# Mutations in a minibinder against a Staphylococcus HMA domain-containing protein

The target was an HMA domain-containing protein from Staphylococcus.

Target sequence: MQSKVIYIAELYNEKQKLQIEERLMKLYGVFKVSTDIEEGAIFVDFETPANLNNLEKEVYDLGYKIIY

Starting binder sequence: MSKEELEELIKESNKLQEEIHDEIVENGGKVKVSKKQIELLKQQIEDFNEAVEEYGEEPIVIDDKKYPIEAMKNYSEGMADFVNILEEKEKQQ

In silico complex, binder last:
Amino acid sequence: MQSKVIYIAELYNEKQKLQIEERLMKLYGVFKVSTDIEEGAIFVDFETPANLNNLEKEVYDLGYKIIY
Amino acid sequence: MSKEELEELIKESNKLQEEIHDEIVENGGKVKVSKKQIELLKQQIEDFNEAVEEYGEEPIVIDDKKYPIEAMKNYSEGMADFVNILEEKEKQQ
Repeated sequence: MQSKVIYIAELYNEKQKLQIEERLMKLYGVFKVSTDIEEGAIFVDFETPANLNNLEKEVYDLGYKIIY
Repeated sequence: MSKEELEELIKESNKLQEEIHDEIVENGGKVKVSKKQIELLKQQIEDFNEAVEEYGEEPIVIDDKKYPIEAMKNYSEGMADFVNILEEKEKQQ
């Protein structure tokens, strides 16, 4: 099991948080998603077959820019 | 390929992807990837797609957990998207 953080731009409100969390929780291998709106941070606990790049791609597909 | 070989290949692919991702983070988001790394990712994608065809509707097994073959399809598609992003960003730098 891995725990990682994805930082994104333009995270402002609860609707965005719920959208992100619902999308990522559907992926195979994801156990937990939590989001800190103030930090623009998405915390994900996951294992294979999930991986960080695929999680970031899902966030990107929702329209967010990943901050590295 | 066997189910055990597929599991090993997924773990090898995760490691390669994580190494590339860590370098991107370390370089402030700048993509620094070799042609060899891209070719390796593309070869792994082909191997995964062949496994999907071979397995049909059989589940895959990872760390003694069963996942539907759709998990492998999603994993392979995610890798292809990652490669496209890497190549696109490299051209723009």

All structures and outcomes described here were predicted by a model, and none was measured in an experiment.

## 1. H21->M + I62->K

H21->M + I62->K was predicted to be strongly damaging. In the starting design, binder H21 lay against target L52 and hydrogen-bonded to target E56, while binder I62 touched target T48 and P49. The variant could not be placed reliably. Methionine lacks histidine's hydrogen-bond donor, and lysine brings charge to a largely nonpolar contact, so either mutation could have contributed.

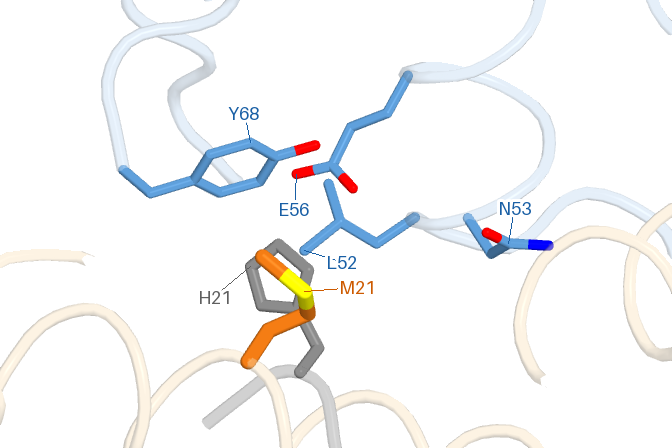
H21->M, with the old side chain in gray, the new one in orange, and target L52, N53, E56 and Y68 in blue. Each close-up shows one of several predicted models, with close polar atoms joined by dashes; the discussion ignores those that don't recur across predictions.

## 2. P68->W

The loop mutation P68->W was predicted to be severely damaging. The proline had rested on target Y28, whereas tryptophan found no lasting partner. The binder shifted, and its I62 left target T48 and P49. Compact, rigid proline may have helped shape the loop for this surface.

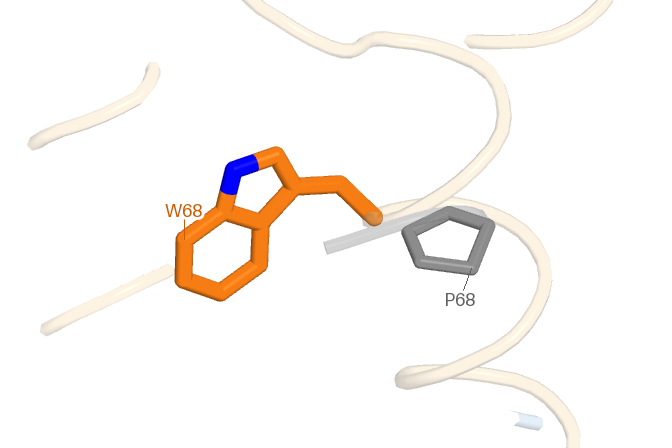
P68->W, with the old binder superimposed on the new pose and no target residue near enough to draw.

## 3. A71->L + D81->E

A71->L + D81->E, both in helix 3, was predicted to be advantageous. Binder A71 had touched target Y28 and P49, and leucine retained only P49. Binder D81 had formed a salt bridge with target K57, whereas the longer glutamate lay against target Y60.

Elsewhere, binder Q17 traded its hydrogen bond to target N51 for one to the backbone of target N53 and packed against both residues, while binder K65 lost its salt bridge to target E47. Leucine's larger nonpolar surface may have suited the proline ring, but neither mutation was tested alone. Both were carried forward in the new parent.

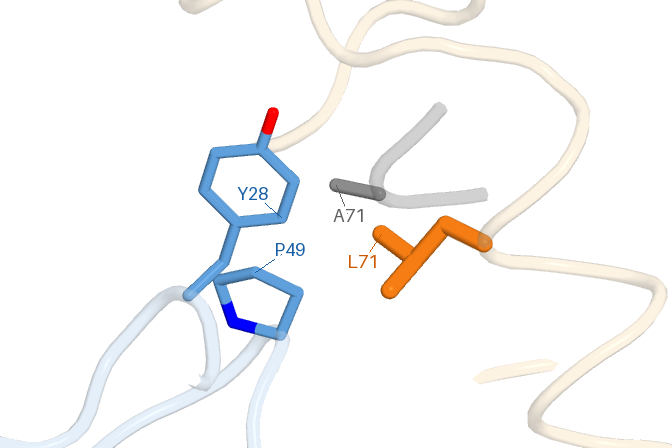
A71->L beside target Y28 and P49.

## 4. D22->N + F82->Y

Relative to the new parent, D22->N + F82->Y was predicted to be highly damaging. Position 22 in helix 1 lost its charge and its marginal contact with target K4. Tyrosine at binder position 82 met target N53, as phenylalanine had. Binder Q17 lost its hydrogen bond to that residue's backbone, and binder E81 approached the similarly charged target D61. These indirect changes may have contributed to the decline.

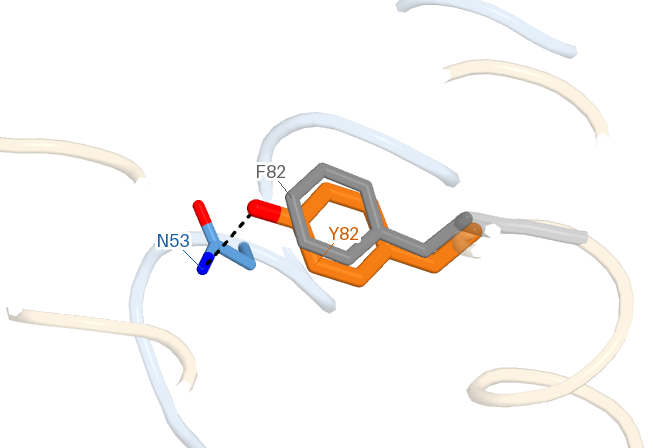
F82->Y and target N53, with the old binder superimposed on the new pose.

## 5. I24->V + I62->V

The prediction for I24->V + I62->V was strongly damaging. Position 24 in helix 1 still contacted target Y68. In strand 1, valine sat against target T48, where isoleucine had only grazed T48 and P49, and binder E18 gained contact with target K4. Each mutation removed just one carbon, and the contacts did not explain so large an effect.

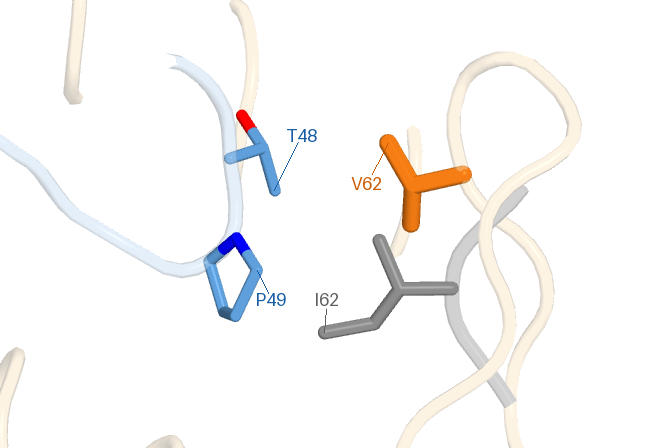
I62->V beside target T48 and P49.

## 6. G29->L + Y75->S

G29->L + Y75->S was predicted to be severely damaging. Binder Y75 in helix 3 had packed against target P49 and N51 and hydrogen-bonded to the P49 backbone, while binder G29 only brushed target Y68. No dependable complex emerged for the variant. Serine was probably too short to replace tyrosine, although losing the flexible loop glycine could also have mattered.

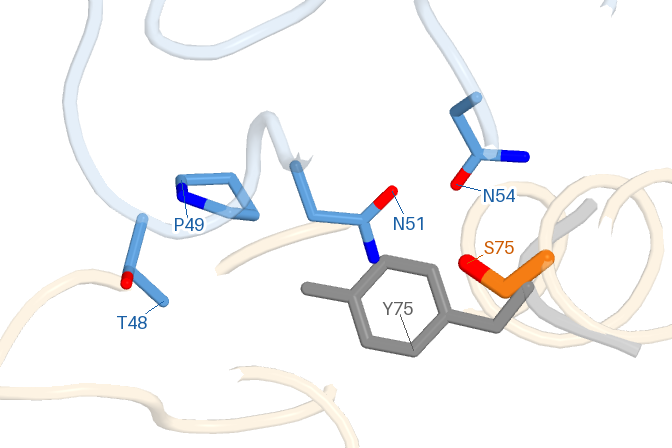
Y75->S, with the variant overlaid on the parent's pose beside target T48, P49, N51 and N54.

## 7. H21->N

On its own, H21->N was predicted to be strongly damaging. The helix 1 histidine had touched target L52, E56 and Y68 and hydrogen-bonded to E56, and without it the binder had no convincing placement. Asparagine can donate hydrogen bonds but is shorter and has no ring. Consistent with round 1, the site appeared to favor histidine's combination of shape and polarity.

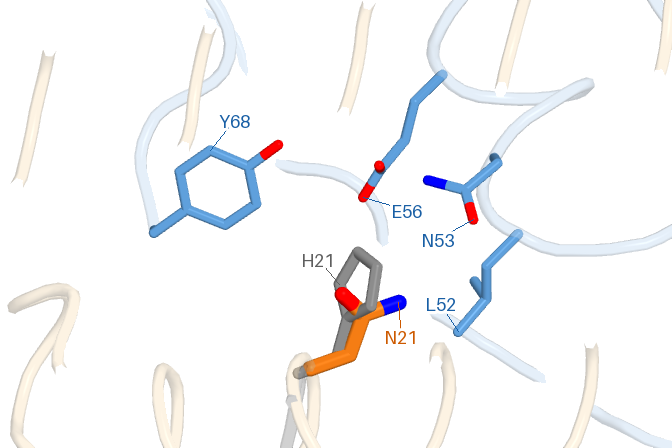
H21->N, with the variant overlaid on the parent's pose beside target L52, N53, E56 and Y68.

## 8. G78->Y + F82->H

In helix 3, G78->Y + F82->H was predicted to be highly damaging. Binder G78 had lightly touched target N53, N54 and K57, and binder F82 had rested on N53. Neither replacement held a contact. The pose moved, separating binder Q17 from target N51 and binder H21 from target Y68. Added bulk at 78 or a more polar ring at 82 may have unseated the helix.

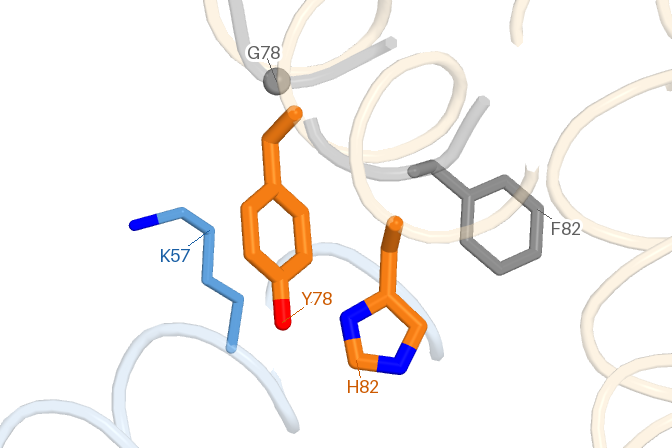
G78->Y + F82->H and target K57, with the old binder superimposed on the new pose.

## 9. G29->S

G29->S was predicted to be strongly damaging. The loop's faint contact with target Y68 disappeared, and that tyrosine lost binder H21 and K89 while gaining binder I85. Glycine permits backbone conformations that other residues disfavor, so a role in shaping the loop would fit both this result and round 6.

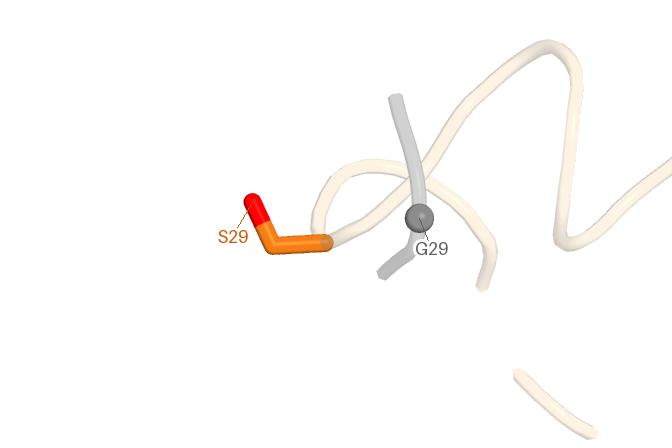
G29->S, with the old binder superimposed on the new pose and no target residue within drawing range.

## 10. Q17->Y

Q17->Y in helix 1 was predicted to be advantageous. Glutamine had contacted target N51 and N53, hydrogen-bonding to the latter. Tyrosine instead lay against target L52, N53 and E56 and hydrogen-bonded to E56. It probably suited this mixed patch because its ring could cover the leucine while its hydroxyl reached the carboxylate.

In helix 3, the backbones of binder Y75 and M79 gained hydrogen bonds to target N53, and binder E77 formed a salt bridge with target K57. Losses included the hydrogen bonds from binder N14 to target T48 and from the binder N74 backbone to target N54. The mutation joined A71->L + D81->E in the parent.

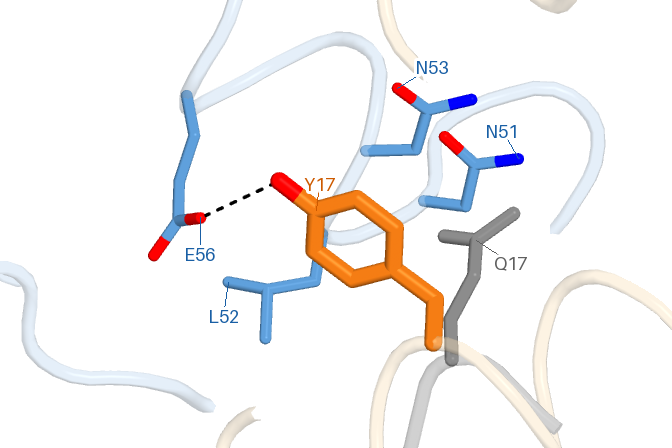
Q17->Y among target N51, L52, N53 and E56.

## 11. V25->E + Y67->F

Against this parent, V25->E + Y67->F was predicted to be severely damaging. Binder V25 in helix 1 had packed against target Y68, but glutamate made no persistent contact, and binder F82 now touched that tyrosine. In strand 2, phenylalanine preserved the contacts with target Y28 and P49. Placing a charge at a nonpolar contact seemed the likelier cause, though the mutations were not separated.

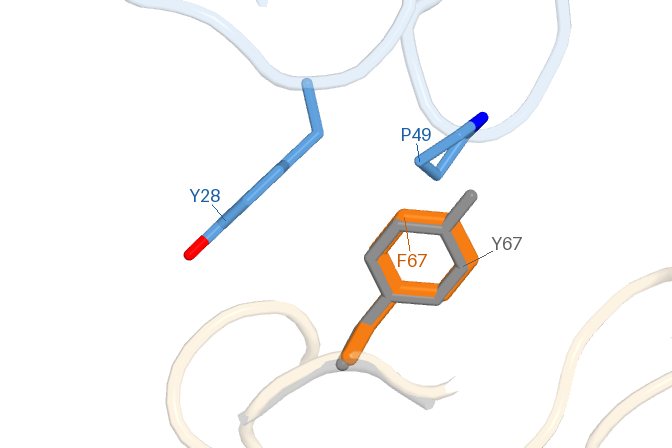
Y67->F beside target Y28 and P49.

## 12. D22->L + L71->K

D22->L + L71->K was predicted to be highly damaging. Binder D22 had no regular partner in the parent, whereas binder L71 rested on target P49. The variant's position on the target was uncertain. Lysine may have matched the nonpolar proline poorly, but an effect of replacing the helix 1 aspartate could not be excluded.

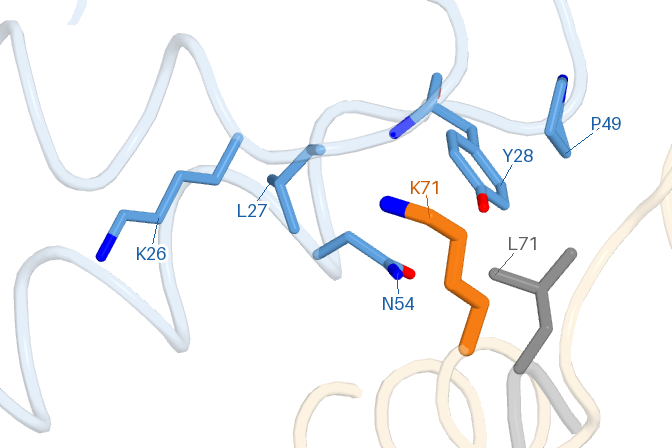
L71->K with target K26, L27, Y28, P49 and N54.

## 13. K89->W

Near the end of helix 3, K89->W was predicted to be damaging. Tryptophan contacted target Y68, as lysine had. Binder I85 lost target Y60, while the backbone of binder N74 regained its hydrogen bond to target N54. The large ring thus reached no additional partner and may have disturbed neighboring packing.

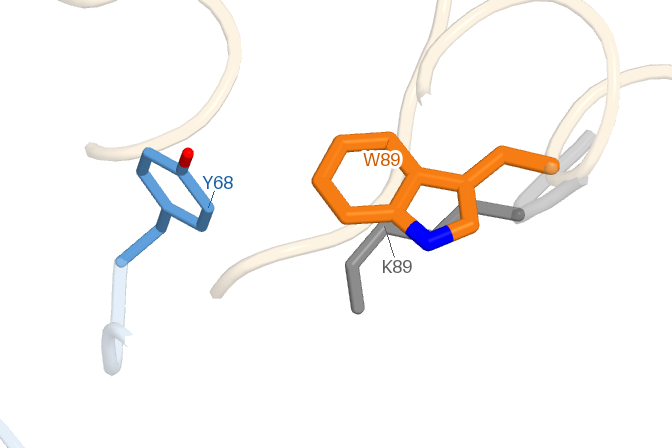
K89->W beside target Y68.

## 14. N74->H + G78->Y

A damaging effect was predicted for N74->H + G78->Y. Binder position 74 exchanged a glancing contact with target K57 for one with target N54. Where glycine had only skimmed the surface, binder Y78 packed against target N54, K57 and E58 and hydrogen-bonded to E58. However, binder Y17 lost its packing against target E56, and binder Y75 lost both its contact with target N51 and its backbone hydrogen bond to target N53. The new contacts apparently did not compensate for those displaced.

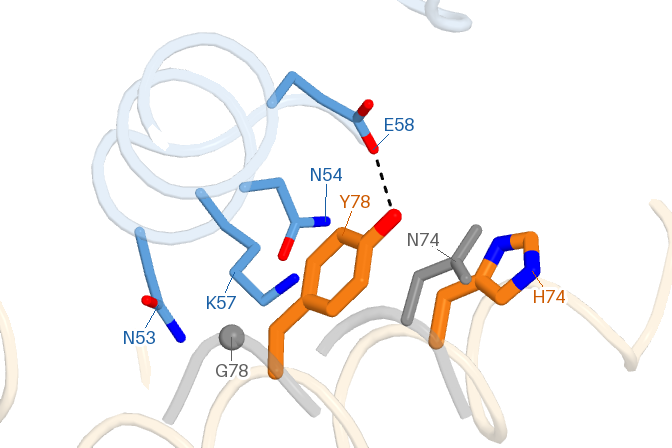
N74->H + G78->Y with target N53, N54, K57 and E58.

## 15. G78->I

G78->I alone was predicted to be strongly damaging. Glycine had sat just within reach of target N53 and K57, and the isoleucine variant yielded no reliable complex. Together with rounds 8 and 14, this suggested that a bulky side chain here interfered with the close approach of helix 3 to target N53.

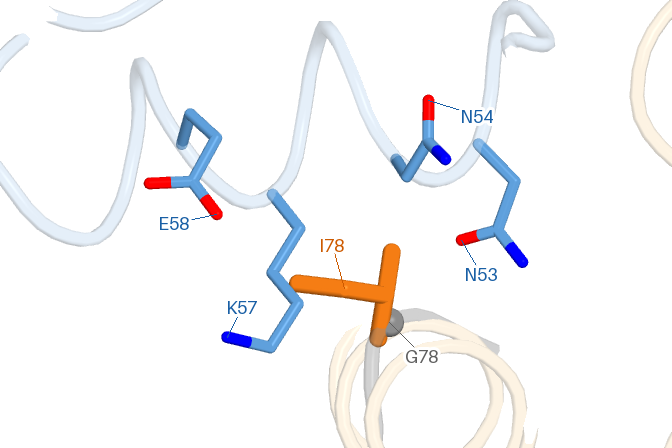
G78->I, with the variant overlaid on the parent's pose beside target N53, N54, K57 and E58.

## 16. E18->R + P68->R

E18->R + P68->R was predicted to be damaging. Binder E18 in helix 1 had formed a salt bridge with target K4, hydrogen-bonded to target Q2 and touched target L52. The variant adopted a different pose, in which its R18 paired with target E58 and D61 but lay near the positive target R23. Binder position 68 lost target Y28. Charge reversal beside target K4 may have disfavored the original arrangement, although replacing the proline had already been damaging in round 2.

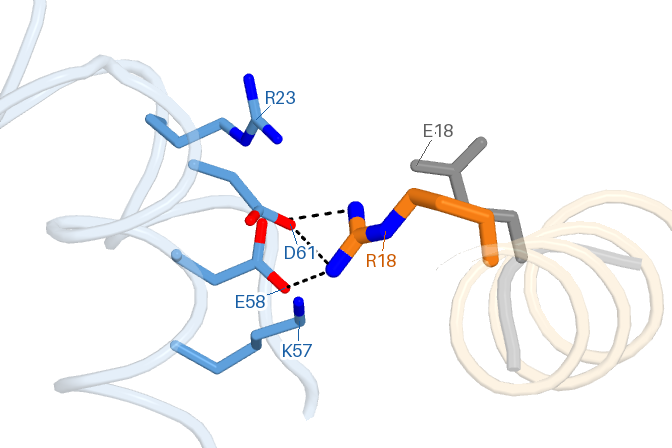
E18->R with target R23, K57, E58 and D61, with the old binder superimposed on the new pose.

## 17. Y17->R

The prediction for Y17->R was severely damaging. Tyrosine had spanned target L52, N53 and E56, and with arginine the binder could not be positioned with confidence. Although arginine could in principle pair with target E56, its flexible, charged side chain probably made a poor substitute for the ring's packing.

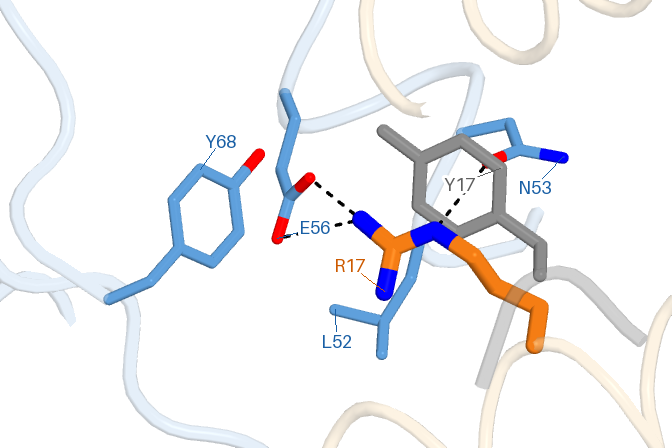
Y17->R with target L52, N53, E56 and Y68.

## 18. N14->H

N14->H in helix 1 was predicted to be strongly damaging. Asparagine had both touched and hydrogen-bonded to target N51. Histidine kept the contact but not the bond, and the binder shifted. The smaller amide probably offered a hydrogen-bonding geometry that the ring could not reproduce.

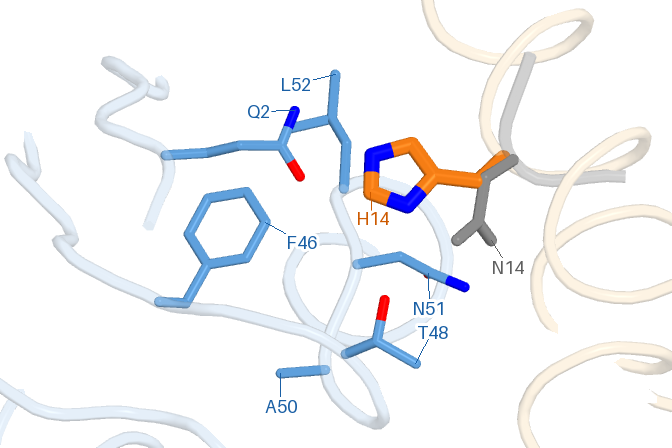
N14->H with target Q2, F46, T48, A50, N51 and L52.

## Final design and the target's preferences

The best design was the parent established in round 10, carrying Q17->Y + A71->L + D81->E. Together, these mutations were predicted to be strongly advantageous over the start, and the interface was modelled with confidence.

Final binder sequence: MSKEELEELIKESNKLYEEIHDEIVENGGKVKVSKKQIELLKQQIEDFNEAVEEYGEEPIVIDDKKYPIELMKNYSEGMAEFVNILEEKEKQQ

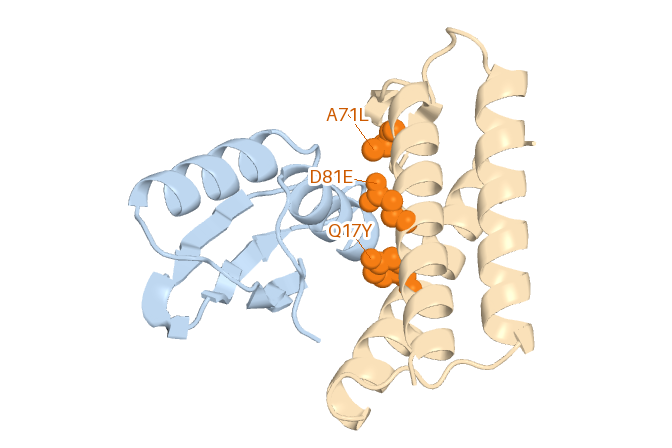
The whole final complex, with the target in pale blue, the binder in pale orange and the side chains that differ from the start as orange spheres.

On binder helix 1, the predictions favored hydrogen-bonding rings, Y17 and H21, that covered target L52 and reached target E56. They also favored a small amide at 14 facing target N51. Less directly, paired mutations supported an acidic residue at 18 near target K4 and nonpolar residues at 24 and 25 against target Y68.

Around target Y28 and P49, the favored binder presented aromatic or nonpolar side chains through Y67, P68 and L71, with Y75 hydrogen-bonding to the target backbone. Glycine at 78 appeared to let helix 3 approach target N53, while binder E77 paired with target K57. Binder E81 ended up near the like-charged target D61, so its own value remained uncertain.

The predictions argued against bulk at binder positions 78 and 89, against replacing loop residues G29 and P68, and against introducing charge at packing positions 17, 25 and 71, although the last two received a charge only in paired mutations. Overall, they favored side chains that combined packing with hydrogen bonding while keeping both helices seated around target N51 to E56.